The starting design is a 63-residue minibinder, modelled with two of its three helices and its connecting loops against a phosphoribosyltransferase domain-containing protein from Actinomycetota.

Target, possibly one domain of the protein: MKSFENLRDAGEKLAALVKTEYSQTPDVILAVIPNGVPVALRVGRDLGVPVRGLPVFRTADGPVVFEVPPVAGLRVIVIDDGVETGAVARVVATQLIKGGPASLTLAVPVCPRQSLAELALHYDQIIAIDKPLVHRSLAWHYLDFDTIGETSAQQLLADQ

Starting binder: MTLADELFDALKEYERKSPNGYAAPIYILPGVDSEEEARAAVERMSDSSKRALLKYVREKIAA

Co-folded model of the target and the binder:
């Protein structure tokens, strides 16, 4: 019934799909902090690719990427726990392109079809397991939406 | 000093302290390509968003 048991299960399924759909070897995975981190770490482990955190600070006026990591010339995969409205994914792409990556791919467990067309203007490729017609709360797609805080996400990244 | 001035000054201070230089306002604020545009973007933020971001930036500077 639910597509994913939890964030770890989503990461395992996403890793399998990325291996099938991503034709090159990615240079780095950027995990949207906090809840993209458990998903991304599983993908990074299965692909043998380093994972770095991408801090996103959310305000009433929208998301702010707080520090773009060095991405010049790199094949970058951005991972989050899913897309709802697409606001975070769009701002992330806008800020990352300023750093000059060789390519920019979004990989998420869930991306609504209504968001795919818009996000394709910003990403060279979008990889998603579930593509529902309309967006829903991300919790709707998970049996146990086991979200974490920023401190826990940073600790997970440090332990990789 | 206005709240917007305080926030922009904090962003510039954080930029100076960042070891890799990717902390400049143009890398933090969406849709801006120059310092002038970044200042205008800060001015357009709601007061609640300015205060929240200012607090966060000051915490990062202090760390």
């Amino acid at each position: 019934m639910k597509s994913f048991e939890n964030l770890r299960d989503a990461g395992e399924k996403l890793a399998a799909l990325v291996k099938t759909e991503y034709s090159q070897t990615p240079d780095v995975i950027l995990a949207v902090i906090p809840n993209g981190v458990p998903v991304a770490l599983r993908v990074g482990r299965d692909l043998g690719v380093p994972v770095r955190g991408l801090p996103v600070f959310r305000t009433a006026d929208g998301p702010v990427v707080f520090e773009v990591p060095p991405v010049a010339g790199l094949r970058v995969i951005v991972i989050d726990d899913g897309v709802e409205t697409g606001a975070v994914a769009r701002v992330v792409a806008t800020q990352l392109i300023k750093g000059g990556p060789a390519s920019l791919t979004l990989a998420v467990p869930v991306c609504p079809r209504q968001s795919l067309a818009e996000l394709a203007l910003h990403y060279d490729q979008i990889i998603a397991i579930d593509k529902p017609l309309v967006h829903r709360s991300l919790a709707w797609h998970y049996l146990d939406f086991d979200t974490i805080g920023e401190t826990s996400a940073q600790q997970l990244l440090a332990d990789q | 000093m206005t709240l917007a001035d305080e926030l922009f000054d904090a962003l510039k201070e954080y930029e100076r302290k960042s070891p890799n230089g990717y902390a400049a306002p143009i890398y933090i604020l969406p849709g801006v390509d120059s310092e002038e545009e970044a200042r205008a973007a800060v001015e357009r933020m709601s007061d609640s968003s300015k205060r929240a971001l200012l607090k966060y930036v000051r915490e990062k500077i202090a760390a």

The binder's third helix covers target strand residues Phe57 and Phe66. Binder Ser46 and Ser49 hydrogen-bond to target Asp61, and binder Tyr14 to target Glu67. The long loop after the first helix makes backbone hydrogen bonds with target Val68, Gln95 and Lys98.

All structures and binding outcomes here are computed predictions, not measurements. Each candidate is made from the parent, the best design so far, and residues are the binder's unless marked as the target's.

Q: Lys60, in the third helix, lies against target Phe66. What does K60Y do?

A: The candidate underperforms the parent in silico and cannot be placed reliably on the target. A rigid ring may suit this spot less than a flexible, charged lysine.

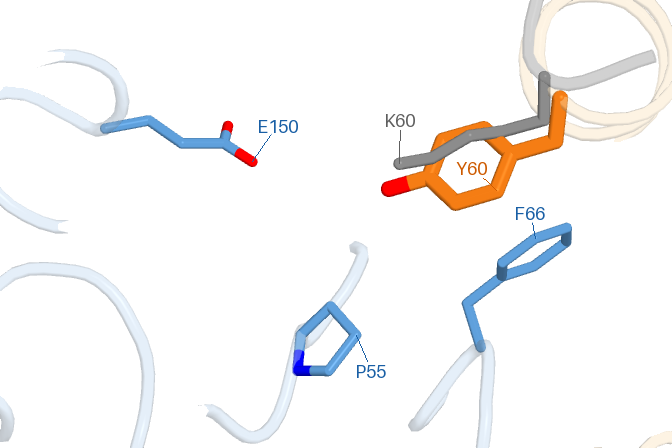
K60Y beside target Pro55, Phe66 and Glu150, with the old side chain gray, the new one orange and target residues blue. Dashes in these pictures mark polar contacts in a single prediction; only those that persist from model to model count as bonds in the text.

Q: Loop residue Leu29 hydrogen-bonds through its backbone to target Gln95, and Leu53 in the third helix touches target Phe57. How do L29I and L53E fare together?

A: They underperform in silico, leaving the pose uncertain. Putting a charge against an aromatic ring is a plausible cost, though neither swap is tested alone.

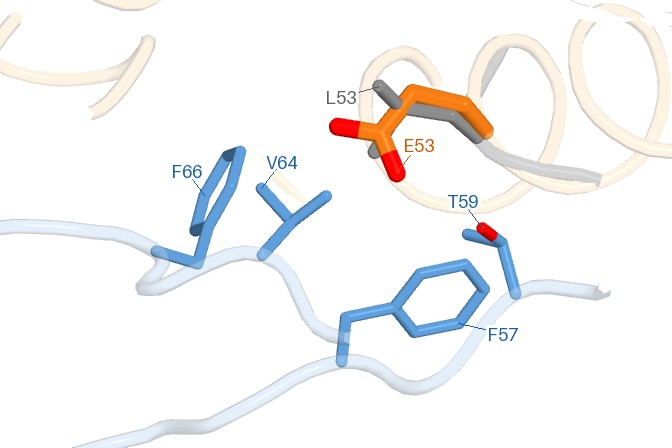
L53E, overlaid on the parent's pose, with target Phe57, Thr59, Val64 and Phe66.

Q: Tyr56, in the third helix, contacts both target Phe57 and Phe66. What follows from Y56D?

A: In silico it underperforms, with no dependable placement. A short, charged aspartate probably cannot cover the two rings as tyrosine does.

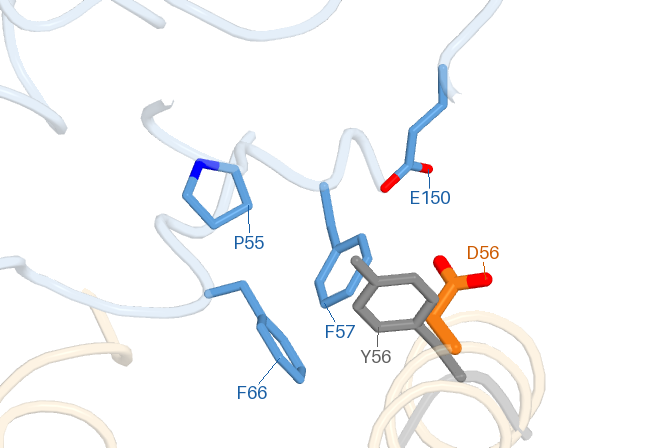
Y56D with target Pro55, Phe57, Phe66 and Glu150.

Q: Ser48, early in the third helix, has no consistent target contact. Does S48E matter?

A: It roughly ties in silico, so the parent stays. The pose is uncertain, but the serine apparently has little to lose.

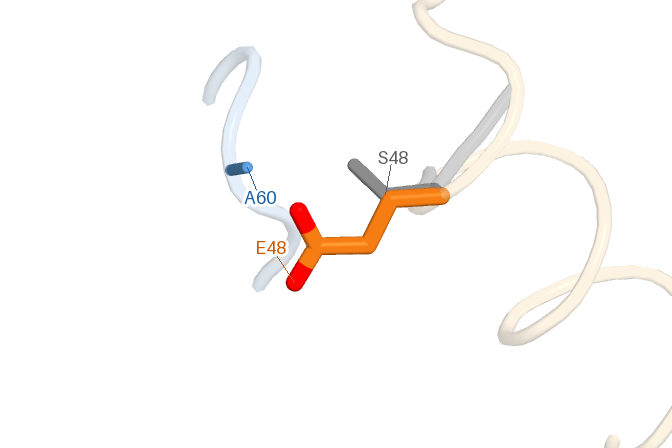
S48E beside target Ala60.

Q: In the loops, Ser18 grazes target Glu67, and Tyr22 pairs backbones with target Val68 while touching target Pro70. Val32 and Ser46 hydrogen-bond to target Lys98 and Asp61, respectively. What comes of S18K, Y22M, V32D and S46Y?

A: The set underperforms in silico, and its contacts are unresolved. Several anchoring points change at once, so no single swap can be blamed.

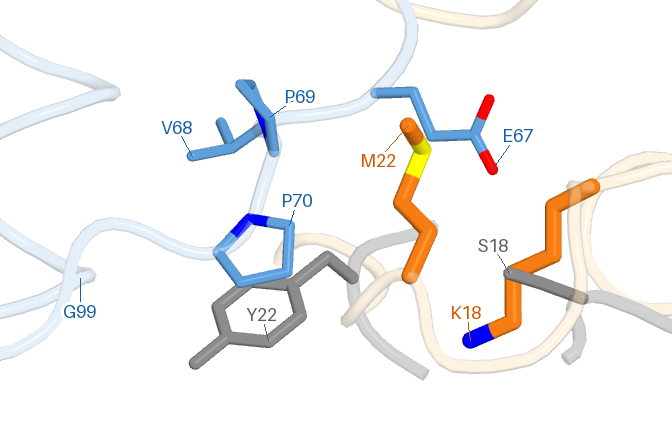
Y22M and S18K, overlaid on the parent's pose, with target Glu67, Val68, Pro69 and Pro70.

Q: Loop residues Tyr27 and Leu29 make backbone hydrogen bonds to target Gln95, and Tyr27 also meets target Val68 and Lys98. Ser48 lacks a steady partner, and Val57 in the third helix touches target Phe66. What about Y27W, L29F, S48E and V57A?

A: This candidate outperforms in silico and becomes the parent. Trp27 keeps the bond to target Gln95 and rests on target Lys98, to which the Phe29 backbone now bonds. Glu48 brushes target Ala60, Ala57 still meets target Phe66, and Ser49 gains a hydrogen bond to target Thr59. Larger rings may brace the loop while alanine lets the helix settle, but the credit cannot be divided.

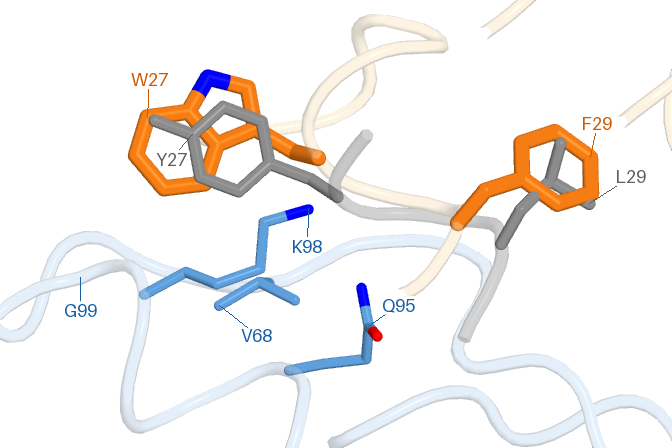
Y27W and L29F with target Val68, Gln95, Lys98 and Gly99.

Q: The Ile26 and Phe29 backbones bond to target Lys98, and that of Trp27 to target Gln95. Tyr56 covers both target phenylalanines and hydrogen-bonds to target Glu150. How do I26V, W27Y, F29L and Y56I compare?

A: They underperform heavily in silico, without a trustworthy pose. Isoleucine lacks tyrosine's ring and hydroxyl, a likely cost, though the loop swaps, two of which restore starting residues, may contribute.

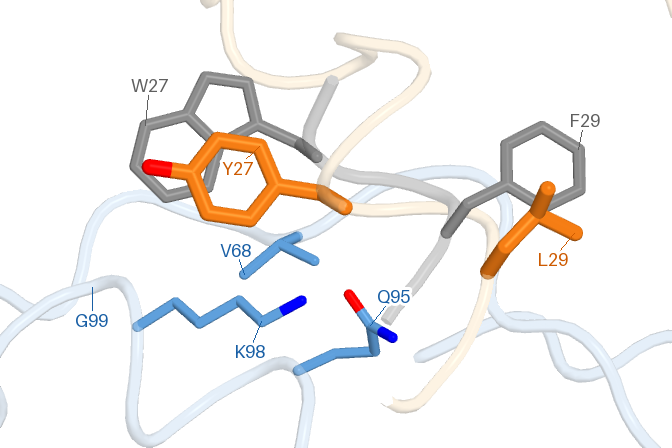
W27Y and F29L with target Val68, Gln95, Lys98 and Gly99.

Q: Loop residue Asn20 skims target Pro70, while Ser49 in the third helix hydrogen-bonds to target Thr59, Ala60 and Asp61. What happens with N20L and S49Y?

A: The pair underperforms by a wide margin in silico, and its placement is unclear. Tyrosine is probably too long to reproduce serine's close bonds with this target loop, although N20L cannot be excluded.

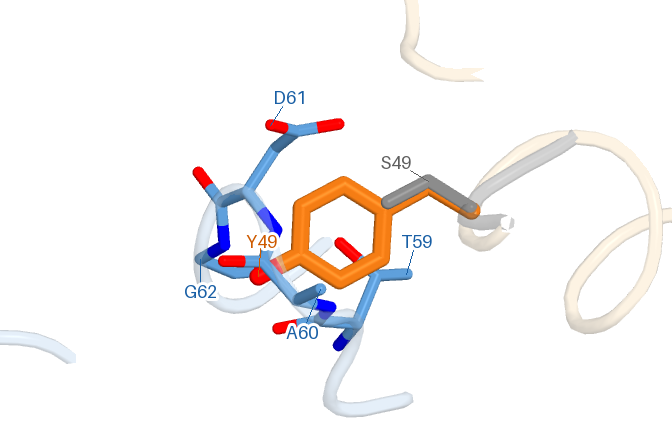
S49Y, overlaid on the parent's pose, with target Thr59, Ala60, Asp61 and Gly62.

Q: The loop backbone at Ile28 bonds to target Gln95, and Ala52 in the third helix sits against target Phe57. What is the effect of I28Q and A52L?

A: In silico the candidate underperforms, yielding no firm pose. Leucine may crowd the target ring, or glutamine may be too polar for its surroundings.

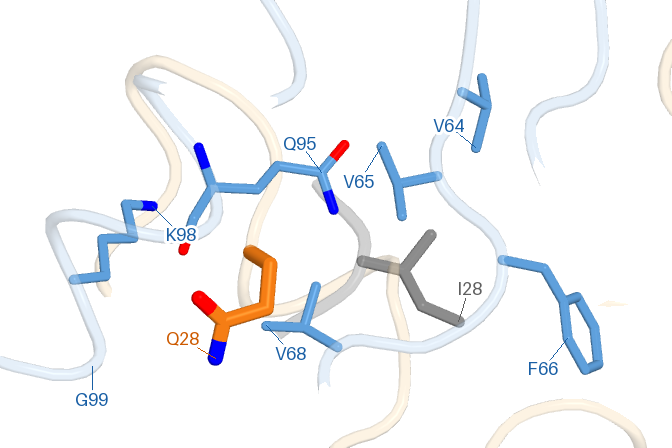
I28Q with target Val64, Val65, Phe66 and Gln95.

Q: Glu15 and Arg44, in the first and second helices, lack steady target contacts. Tyr56 and Lys60 both touch target Phe66 and engage target Glu150, by hydrogen bond and salt bridge respectively. How do E15Q, R44E, Y56I and K60R fare?

A: They underperform sharply in silico, and no reliable contacts emerge. Every candidate replacing Tyr56 has fallen behind, which casts suspicion on Y56I without isolating it.

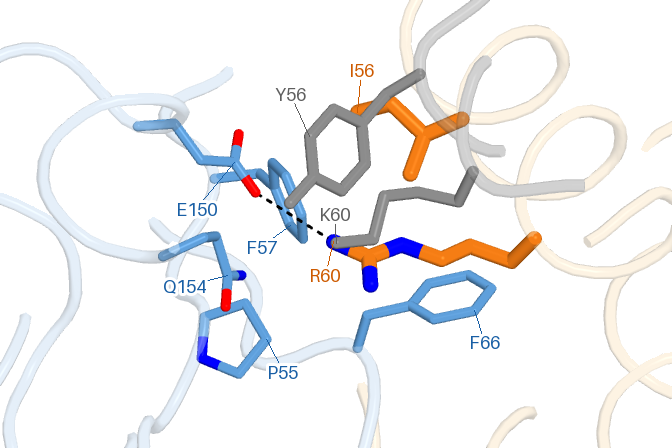
K60R and Y56I with target Phe57, Phe66, Glu150 and Gln154.

Q: Ala52 faces target Phe57. What does A52S do alone?

A: It outperforms in silico and is carried forward. Ser52 keeps the same contact, while the long loop shifts. Ala23 takes over the backbone pairing with target Val68 from Tyr22, which replaces it against target Glu67. Pro25 meets target Phe66, and Ile26 loses its bond to target Lys98. Serine seems small enough to fit, but its own contact does not explain the gain.

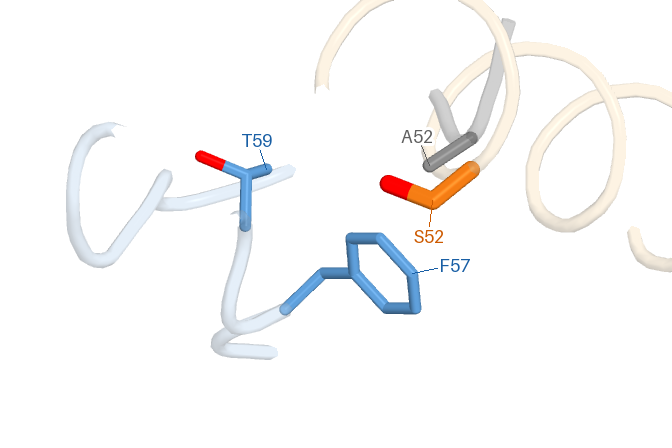
A52S beside target Phe57 and Thr59.

Q: Ala23 pairs backbones with target Val68, Pro25 and Lys60 touch target Phe66, and Ser52 meets target Phe57. Lys60 also bridges to target Glu150. What follows from A23N, P25L, S52T and K60M?

A: The combination underperforms greatly in silico, with its pose in doubt. Methionine cannot form the salt bridge, and losing proline may loosen the loop, though any of the swaps could matter.

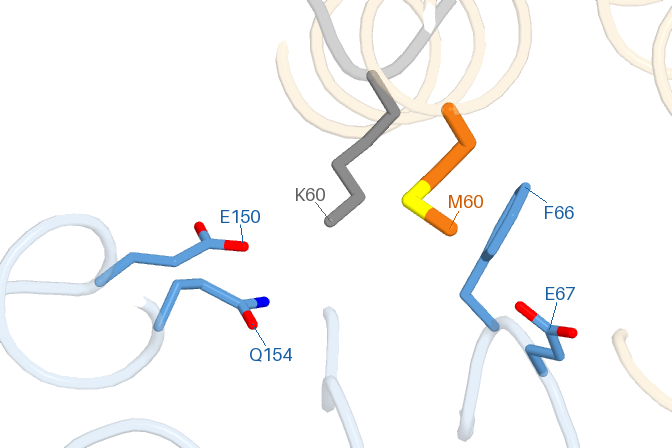
K60M with target Phe66, Glu67, Glu150 and Gln154.

Q: Leu11 in the first helix contacts target Phe66, the Phe29 backbone bonds to target Lys98, loop residue Met45 grazes target Asp61, and Ser52 meets target Phe57. What about L11M, F29L, M45I and S52E?

A: In silico this candidate underperforms severely. Met11 has no steady contact, Leu29 only brushes target Gln95 and Lys98, and Ile45 still grazes target Asp61. Glu52 leaves the ring and skims target Arg58, Thr59 and Ala60, while Ile28 loses its packing against target Val65 and Gln95. New backbone bonds from Trp27 and Val32, and contact between Leu53 and target Thr59, apparently fail to offset poorer coverage of the target phenylalanines.

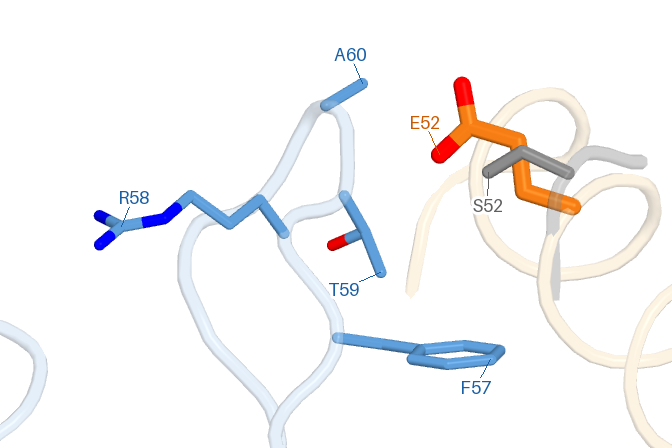
S52E with target Phe57, Arg58, Thr59 and Ala60.

Q: Ala23 pairs backbones with target Val68, and Ala57 lies against target Phe66. How do A23V and A57Y compare with the parent?

A: They underperform it by far in silico and give no dependable pose. Both add bulk where the chains approach closely, so crowding at either site is plausible.

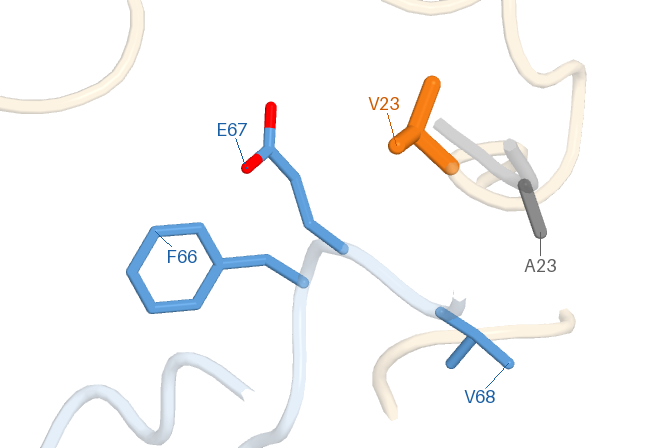
A23V with target Phe66, Glu67 and Val68.

Q: Leu53 spans target Phe57 and Phe66, and Ala57 touches the latter. What comes of L53F and A57K?

A: The pair underperforms steeply in silico, and its contacts cannot be trusted. The aromatic patch may lack room for another ring, or may tolerate a long, charged side chain poorly at position 57.

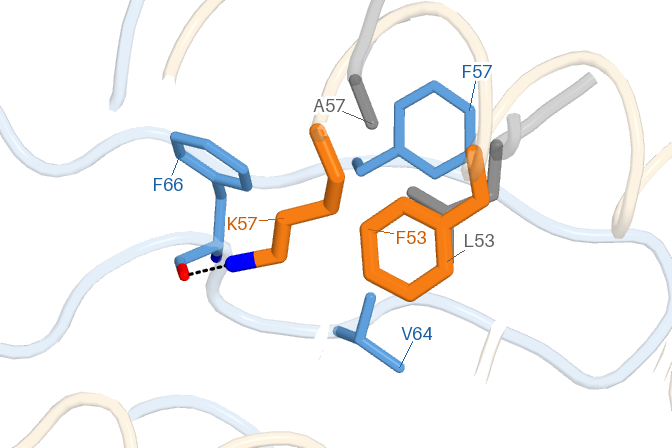
L53F and A57K with target Phe57, Val64 and Phe66.

Q: In the long loop, Ala24 grazes target Phe66, while Ile28 touches target Val65, Phe66 and Gln95 and makes a backbone bond to the last. What happens with A24G and I28V?

A: Together they outperform in silico, giving a new parent. Gly24 has no steady contact, and Val28 retains only target Phe66. Tyr22 regains its backbone pairing with target Val68 but sheds packing along that loop, while Ala23 meets target Glu67 and Trp27 meets target Val68. Glycine's flexibility may ease the binder loop's fit, though this comparison cannot separate the swaps.

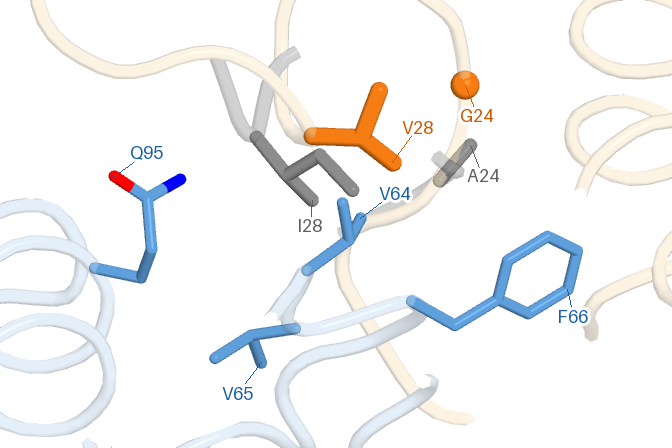
I28V and A24G with target Val64, Val65, Phe66 and Gln95.

Q: Loop residue Val32 now only skims target Lys98. What does V32M do?

A: The candidate is about level in silico and is not kept. Met32 makes the same glancing contact, and Val28 picks up target Val64. Position 32 seems peripheral in this pose.

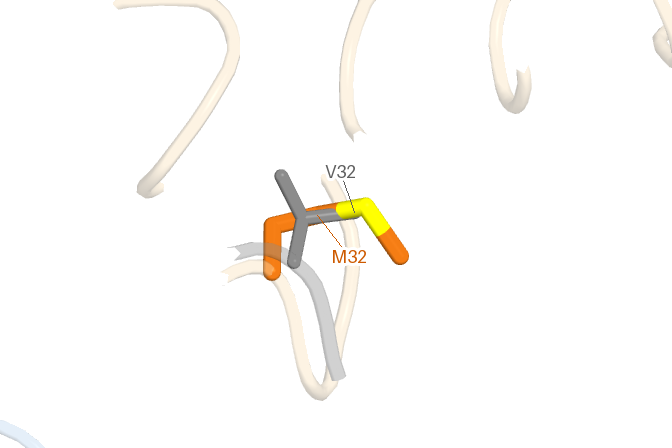
V32M, with no target residue near enough to draw.

Q: Val28 rests on target Phe66. What is the effect of V28I?

A: Restoring isoleucine outperforms the parent in silico, and the swap is kept. Ile28 reaches both target Val64 and Phe66, and Tyr22 gains packing against target Val68 and Pro70. The extra carbon probably fills this nonpolar spot better. The result also points to A24G as the source of the earlier joint gain.

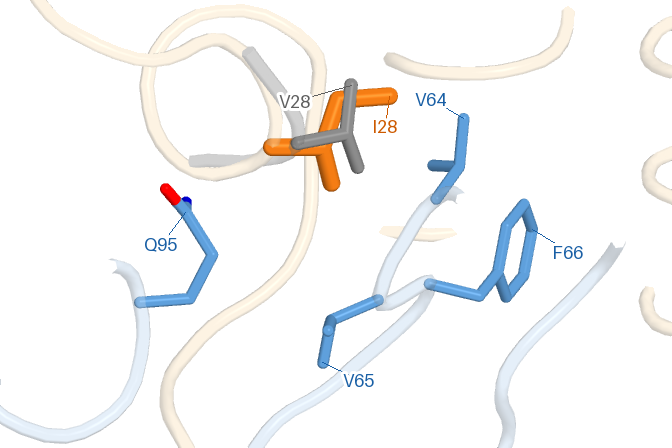
V28I with target Val64, Val65, Phe66 and Gln95.

That candidate is the best overall. Carrying A24G, Y27W, L29F, S48E, A52S and V57A, it far outperforms the starting design in silico, and its interface is predicted with confidence.

Final binder: MTLADELFDALKEYERKSPNGYAGPIWIFPGVDSEEEARAAVERMSDESKRSLLKYAREKIAA

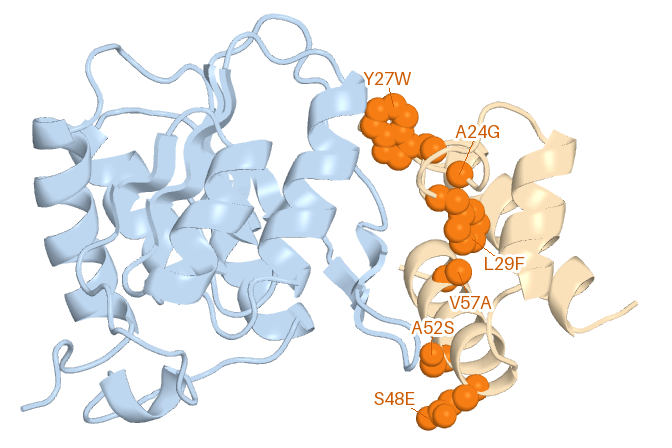
The final complex, with the target pale blue, the binder pale orange and side chains that differ from the start as orange spheres.

The predictions favor a binder that closely covers target Phe57 and Phe66, using Leu53 and aromatic Tyr56 beside small residues at 52 and 57, supported by nonpolar Leu11 and Ile28. Around that patch they favor polar partners: compact Ser46 and Ser49 for the target loop from Thr59 to Asp61, Tyr14 and Ser18 for target Glu67, and the Tyr56 hydroxyl and Lys60 charge for target Glu150. The preferred long loop has glycine at 24, with aromatic Tyr22 along target Val68 to Pro70 and Trp27 at target Val68, Gln95 and Lys98, both anchored by backbone hydrogen bonds.

Single swaps argue against aspartate at 56, tyrosine at 60 and trimming Ile28 to valine. Less certainly, because the evidence comes from combined swaps, the predictions disfavor bulk at 23, 49, 52 and 57, charge at 52, 53 and 57, and losing the ring at 56 or the positive charge at 60.